# Side-chain replacements in a minibinder for a Serratia ficaria DUF1367 protein

Target, a DUF1367 family protein from Serratia ficaria (possibly a single domain of it): MRPIGDRRNLKHHRKFWKLLELGFSYWEPNWTFVSDPEKWIAHEVAKTLAAQAGDPLLYDSITKLIADSVLQRVAAQRQRRFDAEAVKTTEAYLNHVMVKAGFYDLAANPDGGTLKQRWSIAFVNMSQEKFDKVYNGVAGVIWNETLQQHFTDEYDMKQMVNQLMNF

Starting binder, 80 residues: MKLDNESLMEILSVLIQVYIEIVIKGKIKITKKAIEFVEELIEQFEEKLEKGKDGYKDVRKKYEKSYEKFKKKVKEVEKQ

Backbone model:
Amino acid sequence: MRPIGDRRNLKHHRKFWKLLELGFSYWEPNWTFVSDPEKWIAHEVAKTLAAQAGDPLLYDSITKLIADSVLQRVAAQRQRRFDAEAVKTTEAYLNHVMVKAGFYDLAANPDGGTLKQRWSIAFVNMSQEKFDKVYNGVAGVIWNETLQQHFTDEYDMKQMVNQLMNF
Amino acid sequence: MKLDNESLMEILSVLIQVYIEIVIKGKIKITKKAIEFVEELIEQFEEKLEKGKDGYKDVRKKYEKSYEKFKKKVKEVEKQ
Repeated sequence: MRPIGDRRNLKHHRKFWKLLELGFSYWEPNWTFVSDPEKWIAHEVAKTLAAQAGDPLLYDSITKLIADSVLQRVAAQRQRRFDAEAVKTTEAYLNHVMVKAGFYDLAANPDGGTLKQRWSIAFVNMSQEKFDKVYNGVAGVIWNETLQQHFTDEYDMKQMVNQLMNF
Repeated sequence: MKLDNESLMEILSVLIQVYIEIVIKGKIKITKKAIEFVEELIEQFEEKLEKGKDGYKDVRKKYEKSYEKFKKKVKEVEKQ
């Protein structure tokens, strides 16, 4: 594929979507997208991996953490792939976090009144300063609304996104 | 029970990602045992399915790529 922009802007695009994917995977998963056999297998594998913790007091909590995180992420990924509604749900999440972070313009509603239209995320034309403002603002919203209970602090969440870039 | 191999490989791929995240948070160590266990699970499910393994080739390739990155990370941690 020919480059859409320079390598820095490609990394910005990928980094932003990794952050969104992380936030979305914990945002209101539809459990009907995972079956009972899949739940069973995730729990059995989680038990084996949790044994690697080396602390018997943490075994049950780590088992649950692994299993629930896996099933929640799979359900969210399948919902996104299901049909046009899954795509709309992903776009709704992007719109929600962008608007909540303040990255929108006011536009006229065809039915009257005004609506909030999120800024474009075409990072190919975005300065580093503007990208950092958008990224950090959206990261703050995702942290405050979705990820607080899964990470020690917002810095740890941001470092997770950086590690996922290498994956 | 209608659990196809593609669904199982998807779960395992996500499980590797979650495991790495938990290791980064310092709750458990990256280990060769975790890698070996996941490989054994895949082999067991492949044995239970008919020899038509071509039906999940793309999912298997994605898993193997993630698995190789995971093994490299394990070696990095073991050097420390």

The site is helical and largely hydrophobic, centred on target Ile41, Val45, Leu49, Ile66 and Val70 and bordered by target Glu38, Gln52, Arg73, Arg78 and Arg81. The binder meets it with its first two helices and adjoining loops. All structures and outcomes here are model predictions, not measurements. Each step alters the reference, the best binder so far, and is compared with it.

## 1. Positions 17 and 18

The replacements are glutamine 17 to tyrosine and valine 18 to histidine. Gln17 grazes target Arg73, while Val18 rests on target Ser69 and Val70. Introducing both gives a predicted decline in binding. The variant has no reliable pose, possibly because polar histidine fits poorly against Val70, though the tyrosine may contribute.

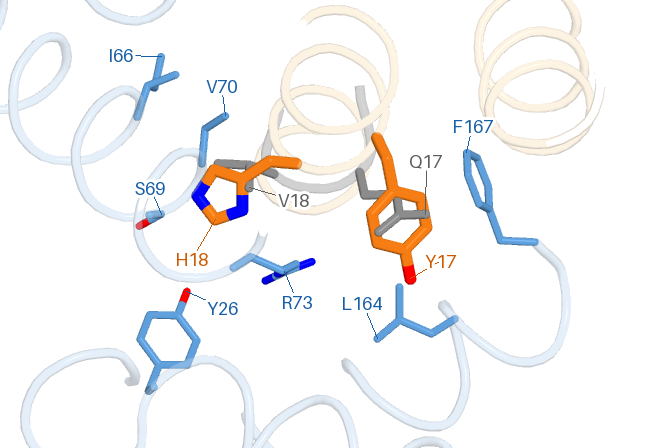
Valine 18 to histidine and glutamine 17 to tyrosine, overlaid on the earlier pose near target Ser69, Val70 and Arg73, with old side chains gray, new ones orange and target residues blue. The close-ups each come from a single predicted structure, whose polar contacts are dashed; a bond that most other predictions lack is treated as absent in the text.

## 2. Positions 19 and 37

This step changes tyrosine 19 to asparagine and phenylalanine 37 to leucine. Tyr19 touches target Leu49, and Phe37 covers target Val45 and Thr48. Against the reference, predicted binding is weaker. No dependable placement emerges. Both replacements remove an aromatic ring, probably leaving this hydrophobic stretch less well covered.

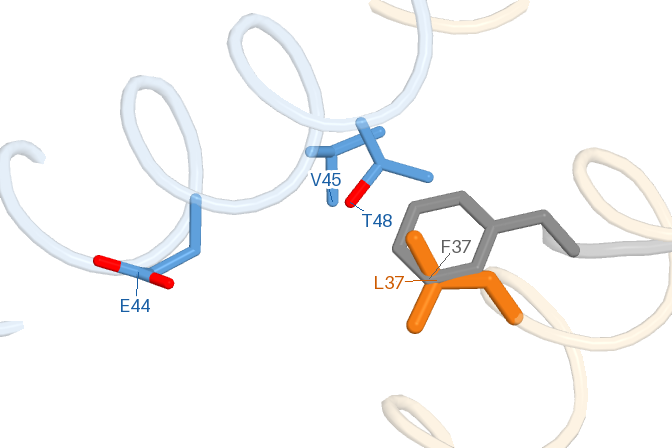
Phenylalanine 37 to leucine, beside target Glu44, Val45 and Thr48.

## 3. Positions 3 and 10

Here the replacements are leucine 3 to phenylalanine and glutamate 10 to methionine. Leu3 lies against target Pro37, Glu38 and Ile41, and Glu10 forms salt bridges with target Arg78 and Arg81. Modelled with the target, the variant appears to be a weaker binder. Its position is uncertain. Methionine cannot pair with the arginines, and the ring may crowd the loop.

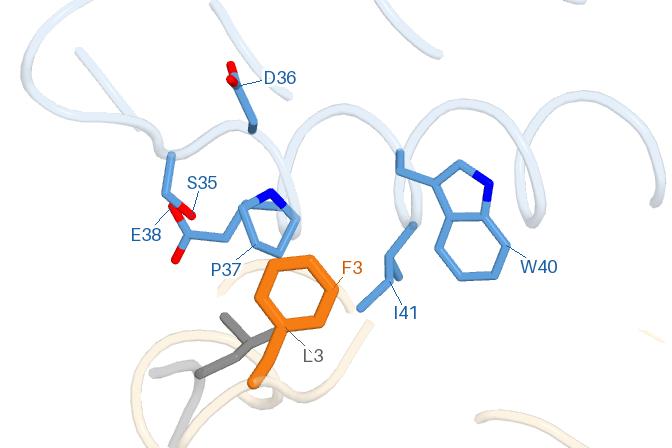
Leucine 3 to phenylalanine, overlaid on the earlier pose near target Pro37, Glu38 and Ile41.

## 4. Positions 14 and 69

The step takes valine 14 to alanine and lysine 69 to glutamate. Val14 contacts target Val70, Arg73 and Val74; Lys69 has no lasting contact. With both in place, predicted binding stays about level, and the reference is retained.

The pose shifts, and Ala14 loses target Val74. Binder Gln17 gains a hydrogen bond to target Arg73 and binder Phe37 reaches target Leu49, while binder Thr31 loses its hydrogen bond to target Gln52. These changes may offset one another.

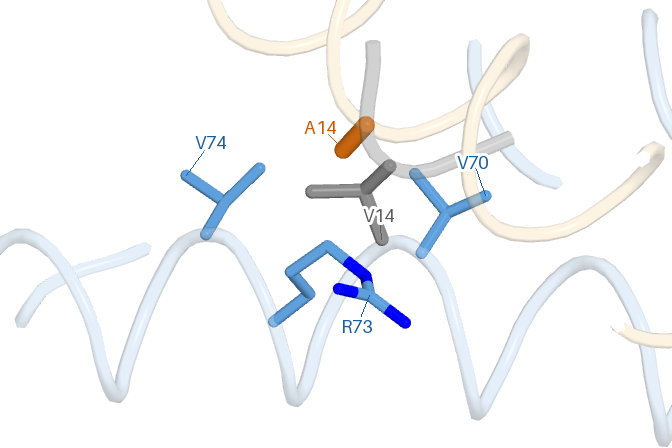
Valine 14 to alanine near target Val70, Arg73 and Val74, with the old binder overlaid on the new pose.

## 5. Positions 28 and 73

The replacements are isoleucine 28 to leucine and lysine 73 to leucine. Ile28, in the loop after the first helix, touches target Gln52 and Ala53; Lys73 makes no steady contact. Introducing the pair improves predicted binding, and both are carried forward.

Leu28 keeps target Ala53 and exchanges Gln52 for Ile62. Branching farther from the backbone may help it reach this hydrophobic patch. Binder Leu73 does not engage the target, but an indirect contribution remains possible.

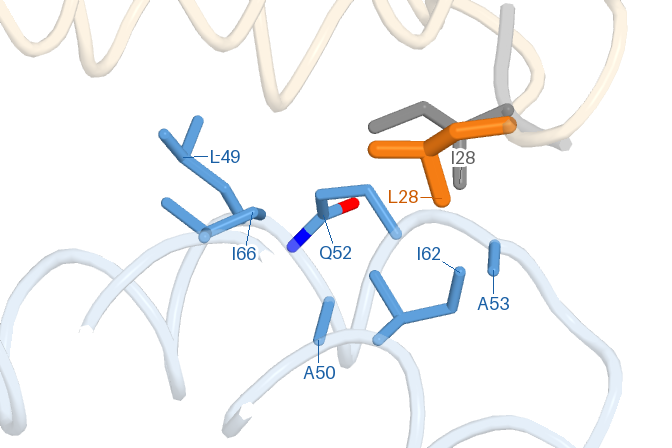
Isoleucine 28 to leucine, among target Gln52, Ala53, Ile62 and Ile66.

## 6. Positions 3 and 11

This step changes leucine 3 to isoleucine and isoleucine 11 to arginine. Leu3 contacts target Pro37, Glu38 and Ile41, and Ile11 sits against that same Glu38. Compared with the reference, predicted binding is much weaker. No credible pose remains. Arginine could in principle pair with the glutamate, but its length and charge probably suit the hydrophobic surroundings poorly.

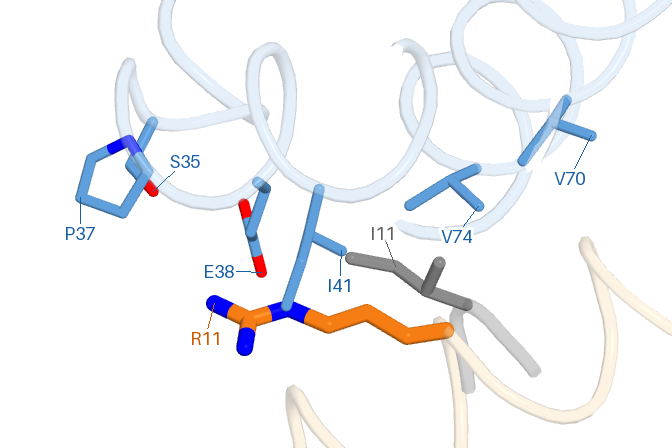
Isoleucine 11 to arginine, overlaid on the earlier pose near target Glu38, Ile41, Val70 and Val74.

## 7. Positions 15 and 18

The replacements are leucine 15 to glutamine and valine 18 to isoleucine. Leu15 touches target Val45 and Leu49; Val18 touches target Ile66, Ser69, Val70 and Arg73. The modelled variant seems to bind more weakly.

Gln15 lies on target Val45 and Val70, and Ile18 loses target Ile66. Burying a polar amide between valines is the likelier cost, although the effects are not separated.

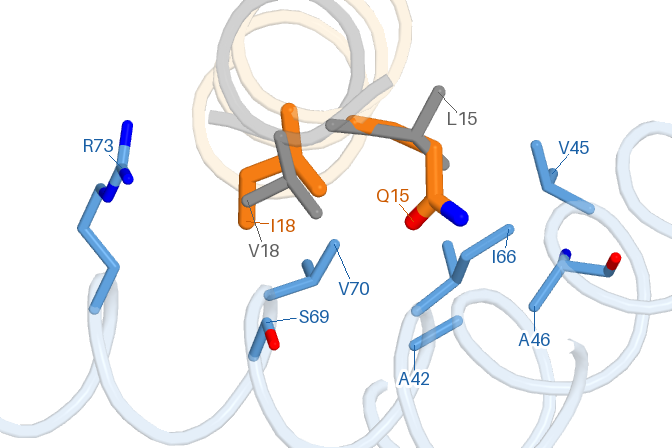
Leucine 15 to glutamine and valine 18 to isoleucine, near target Val45, Ile66, Ser69 and Val70.

## 8. Positions 10, 59 and 62

The step combines glutamate 10 to valine, valine 59 to glutamate and lysine 62 to arginine. Glu10 pairs with target Arg78 and Arg81, Val59 has no steady contact, and Lys62 brushes target Gln77. With these in place, predicted binding falls sharply. The binder cannot be placed reliably. As in step 3, loss of the charge at position 10 is a plausible cause.

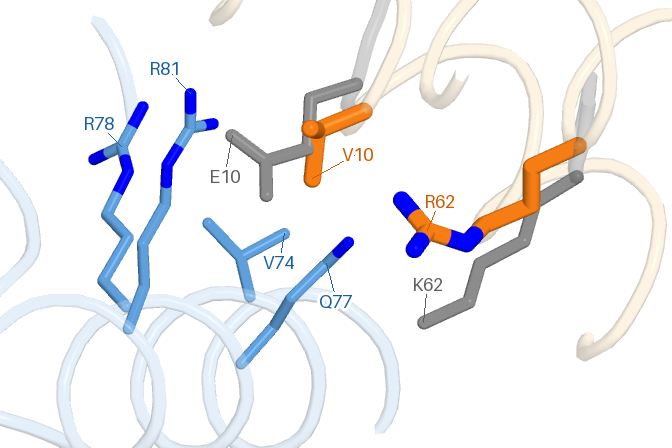
Glutamate 10 to valine and lysine 62 to arginine, near target Gln77, Arg78 and Arg81.

## 9. Positions 3 and 18

The replacements are leucine 3 to phenylalanine and valine 18 to tryptophan. Leu3 covers target Pro37, Glu38 and Ile41, while Val18 nestles among target Ile66, Ser69, Val70 and Arg73. Introducing both rings produces a large decline in predicted binding. The pose is unresolved. Every variant that enlarges position 18 has fared worse, suggesting limited room, though each carries another replacement.

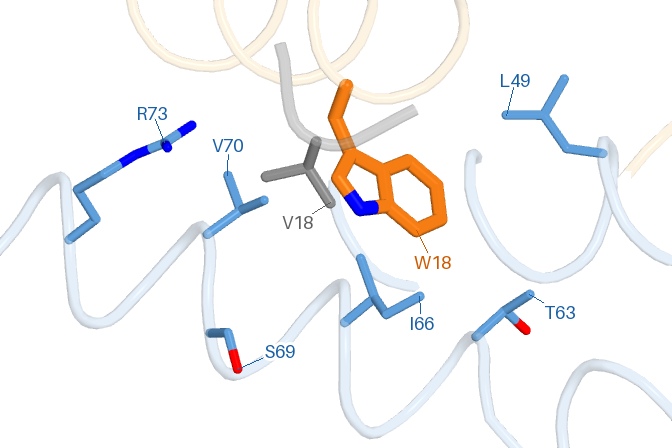
Valine 18 to tryptophan, beside target Ile66, Ser69, Val70 and Arg73.

## 10. Positions 28 and 33

This step changes leucine 28 to threonine and lysine 33 to glutamate. Leu28 rests on target Ala53 and Ile62, and Lys33 only skims target Gln52. Against the reference, predicted binding is far weaker. There is no trustworthy pose. Threonine, shorter and more polar, probably cannot fill the space leucine occupies.

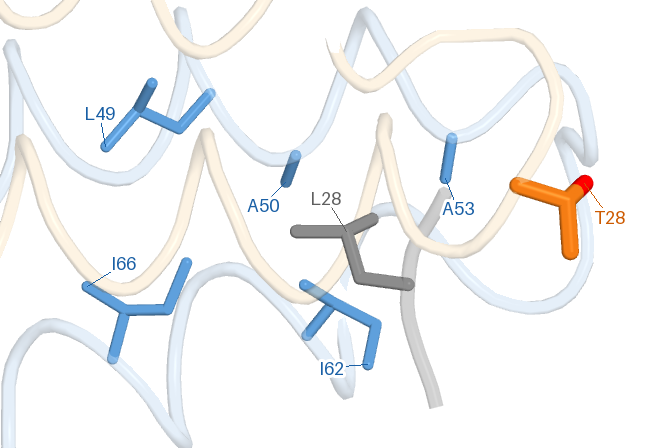
Leucine 28 to threonine, overlaid on the earlier pose near target Leu49, Ala53, Ile62 and Ile66.

## 11. Positions 4, 20 and 39

The replacements are aspartate 4 to serine, isoleucine 20 to valine and glutamate 39 to lysine. None of the old residues touches the target consistently. The modelled variant seems about the same as a binder and is not kept. The new residues also lack steady contacts, which likely explains the indifference.

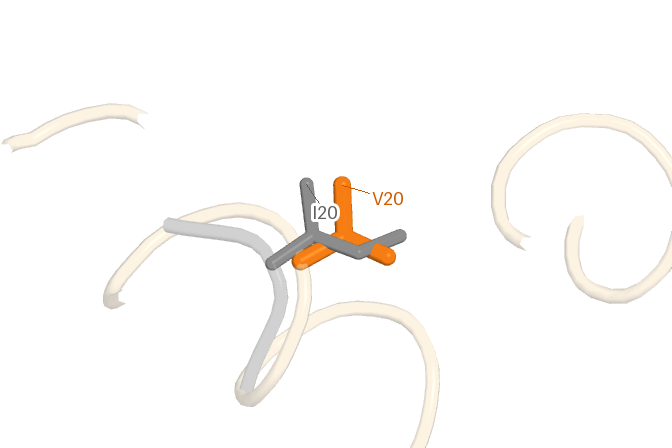
Isoleucine 20 to valine, with no target residue close enough to draw.

## 12. Positions 28 and 37

The step takes leucine 28 to histidine and phenylalanine 37 to isoleucine. Leu28 contacts target Ala53 and Ile62; Phe37 spans target Val45, Thr48 and Leu49. With both in place, predicted binding drops steeply. No convincing complex forms in the model. Polarity at 28 and reduced coverage at 37 could each be responsible.

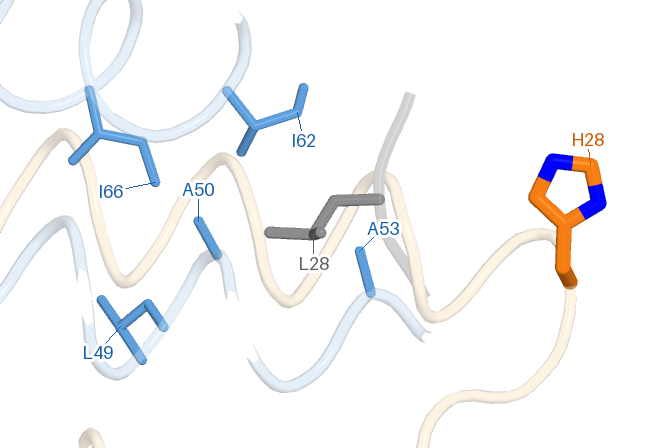
Leucine 28 to histidine, overlaid on the earlier pose near target Ala53, Ile62 and Ile66.

## 13. Positions 28, 34 and 59

The replacements are leucine 28 to asparagine, alanine 34 to glycine and valine 59 to isoleucine. Leu28 meets target Ala53 and Ile62, Ala34 meets target Gln52, and Val59 has no lasting contact. Introducing them brings a large predicted loss of binding. The pose is again uncertain. Asparagine resembles leucine in shape, suggesting that position 28 needs hydrophobicity, although glycine may also loosen the second helix.

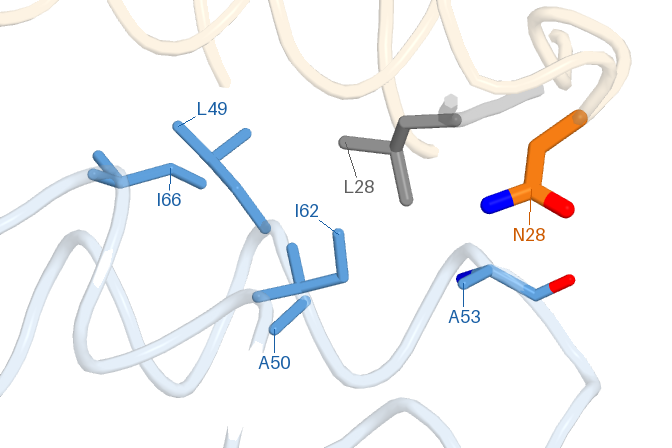
Leucine 28 to asparagine, overlaid on the earlier pose near target Ala53, Ile62 and Ile66.

## 14. Positions 11 and 25

This step changes isoleucine 11 to leucine and lysine 25 to glutamate. Ile11 touches target Glu38; Lys25 has no steady contact. Against the reference, predicted binding is stronger, so both are kept.

Leu11 adds target Ile41, plausibly improving hydrophobic packing, while Glu25 remains unengaged. However, binder Met1 and Leu3 lose target Pro37, and binder Leu15 loses target Leu49, so the contacts explain the gain only partly.

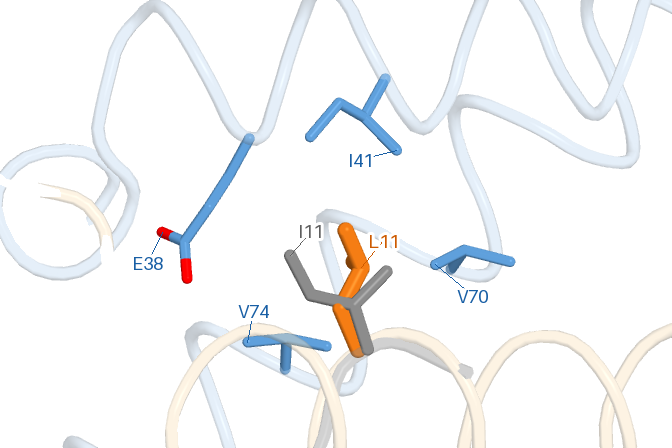
Isoleucine 11 to leucine near target Glu38 and Ile41, with the old binder overlaid on the new pose.

## 15. Positions 22 and 33

The replacements are isoleucine 22 to phenylalanine and lysine 33 to glutamate. Ile22 lies on target Leu65 and Ile66, and Lys33 grazes target Gln52. The modelled variant appears to bind more strongly and becomes the reference.

Phe22 keeps the same partners, perhaps covering them more fully, and Glu33 settles against target Gln52. Binder Leu3, Lys27 and Leu28 gain contact with target Pro37, Leu65 and Ile66, respectively. Glu33 also appeared in step 10, which points to Thr28 as the likelier problem there.

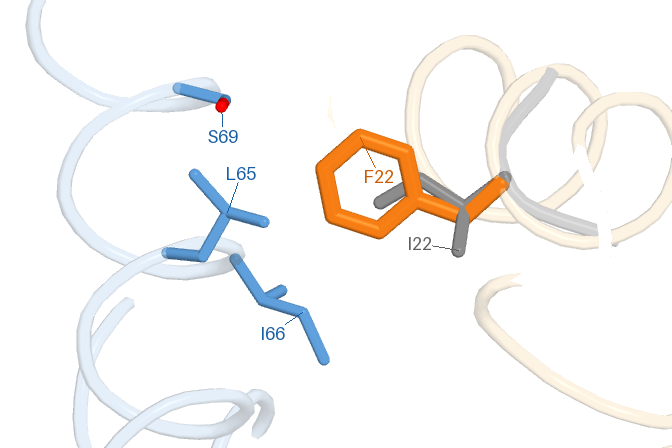
Isoleucine 22 to phenylalanine near target Leu65 and Ile66, with the old binder overlaid on the new pose.

## 16. Positions 3, 14 and 49

The step combines leucine 3 to valine, valine 14 to alanine and leucine 49 to alanine. Leu3 touches target Pro37 and Glu38, and Val14 touches target Val70, Arg73 and Val74; the binder's Leu49 has no steady contact. With these in place, predicted binding rises, and all are carried forward.

Val3 adds target Ile41, Ala14 gives up target Val74, and binder Ala49 stays unengaged. Binder Ser7 now hydrogen-bonds to target Glu38 and Arg78, and binder Gln17 leans on target Arg73. Smaller side chains may let the first helix seat more closely. Ala14 brought no net gain in step 4, so its value may depend on context.

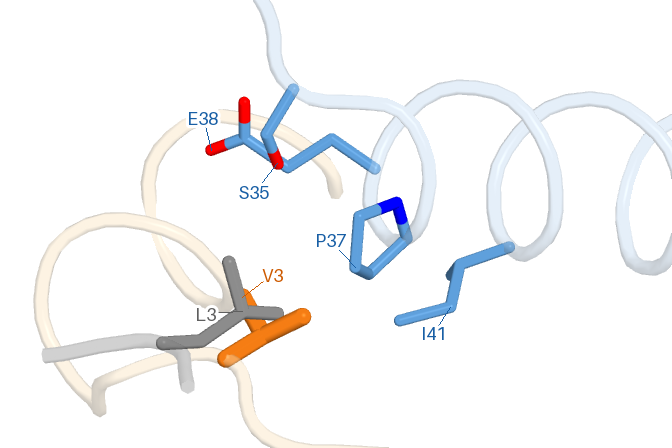
Leucine 3 to valine, beside target Pro37, Glu38 and Ile41.

## 17. Positions 10, 28 and 63

The replacements are glutamate 10 to threonine, leucine 28 to isoleucine and tyrosine 63 to arginine. Glu10 pairs with target Arg78 and Arg81, Leu28 contacts target Leu49, Ala53 and Ile66, and Tyr63 brushes target Gln77 and Arg81. Introducing them causes a large decline in predicted binding.

Thr10 touches target Val74 but forms no salt bridges, and Arg63 makes no steady contact. Ile28 meets target Gln52 and Ile66, and binder Ala34 gains Gln52. Binder Lys27 leaves target Leu65, while binder Lys29 and Thr31 lose hydrogen bonds to the target backbone at Ala53 and Gln52. Lost charge pairing and a loosened loop probably both contribute.

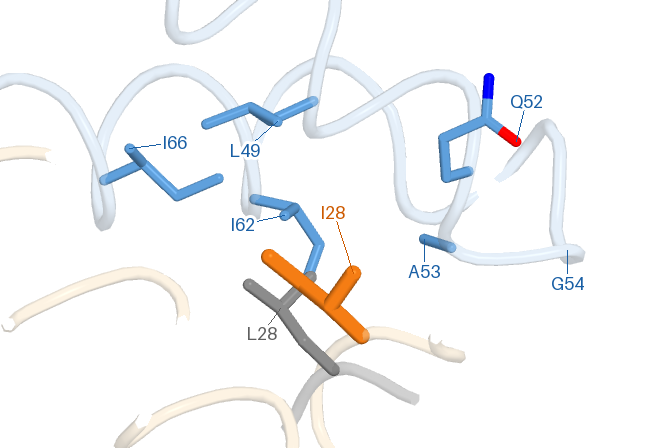
Leucine 28 to isoleucine, among target Leu49, Gln52, Ala53 and Ile66.

## 18. Positions 19 and 36

This step changes tyrosine 19 to phenylalanine and glutamate 36 to lysine. Tyr19 rests on target Leu49; Glu36 has no lasting contact. Against the reference, predicted binding is weaker.

Phe19 keeps its partner and Lys36 stays unengaged, but binder Leu28 loses target Leu49 and binder Phe37 loses target Gln52. The contacts do not show whether the missing hydroxyl or the reversed charge is responsible.

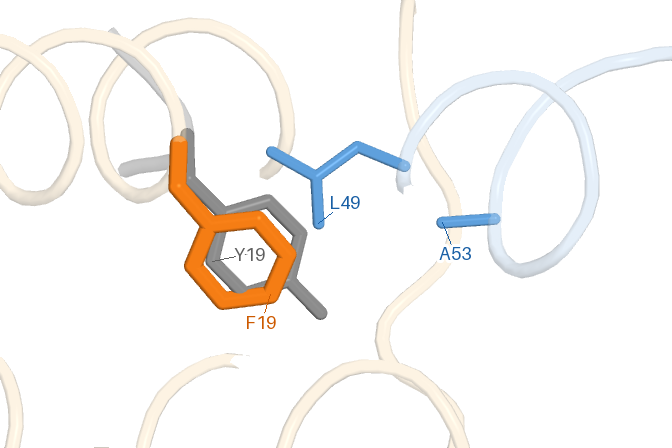
Tyrosine 19 to phenylalanine, beside target Leu49 and Ala53.

## The resulting design and what the target favors

The best design is that of step 16, carrying the replacements from steps 5, 14, 15 and 16. It is predicted to bind far better than the start, with a confidently modelled interface.

Final binder: MKVDNESLMELLSALIQVYIEFVIEGKLKITKEAIEFVEELIEQFEEKAEKGKDGYKDVRKKYEKSYEKFKKLVKEVEKQ

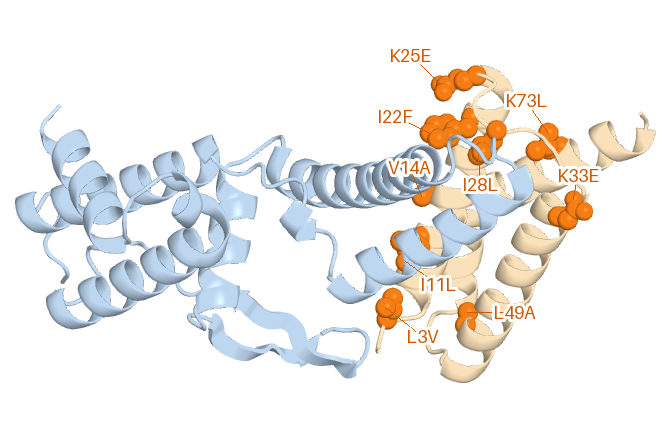
The whole final complex, with the target pale blue, the binder pale orange and side chains that differ from the start as orange spheres.

Because replacements were tested in groups, individual preferences are inferences. The predictions favor a continuous hydrophobic face, with binder Val3 and Leu11 on target Ile41, and binder Leu15, Tyr19, Phe37 and Leu41 over the stretch from target Val45 to Leu49. Small side chains at binder positions 14 and 18 suit target Val70, while an aromatic ring at 22 suits target Leu65 and Ile66. Leucine is preferred at binder position 28, against target Leu49, Ala53 and Ile66, in a loop that hydrogen-bonds to the target backbone.

Along the polar border, the predictions favor binder Glu10 opposite target Arg78 and Arg81, supported by binder Ser7. Binder Gln17 and Glu21 engage target Arg73, although position 21 was never varied. The changes to avoid, on these predictions, are removing the charge at binder position 10, placing polar side chains at 11, 15 or 28, adding bulk at 3 or 18, and giving up the aromatic rings at 19 and 37.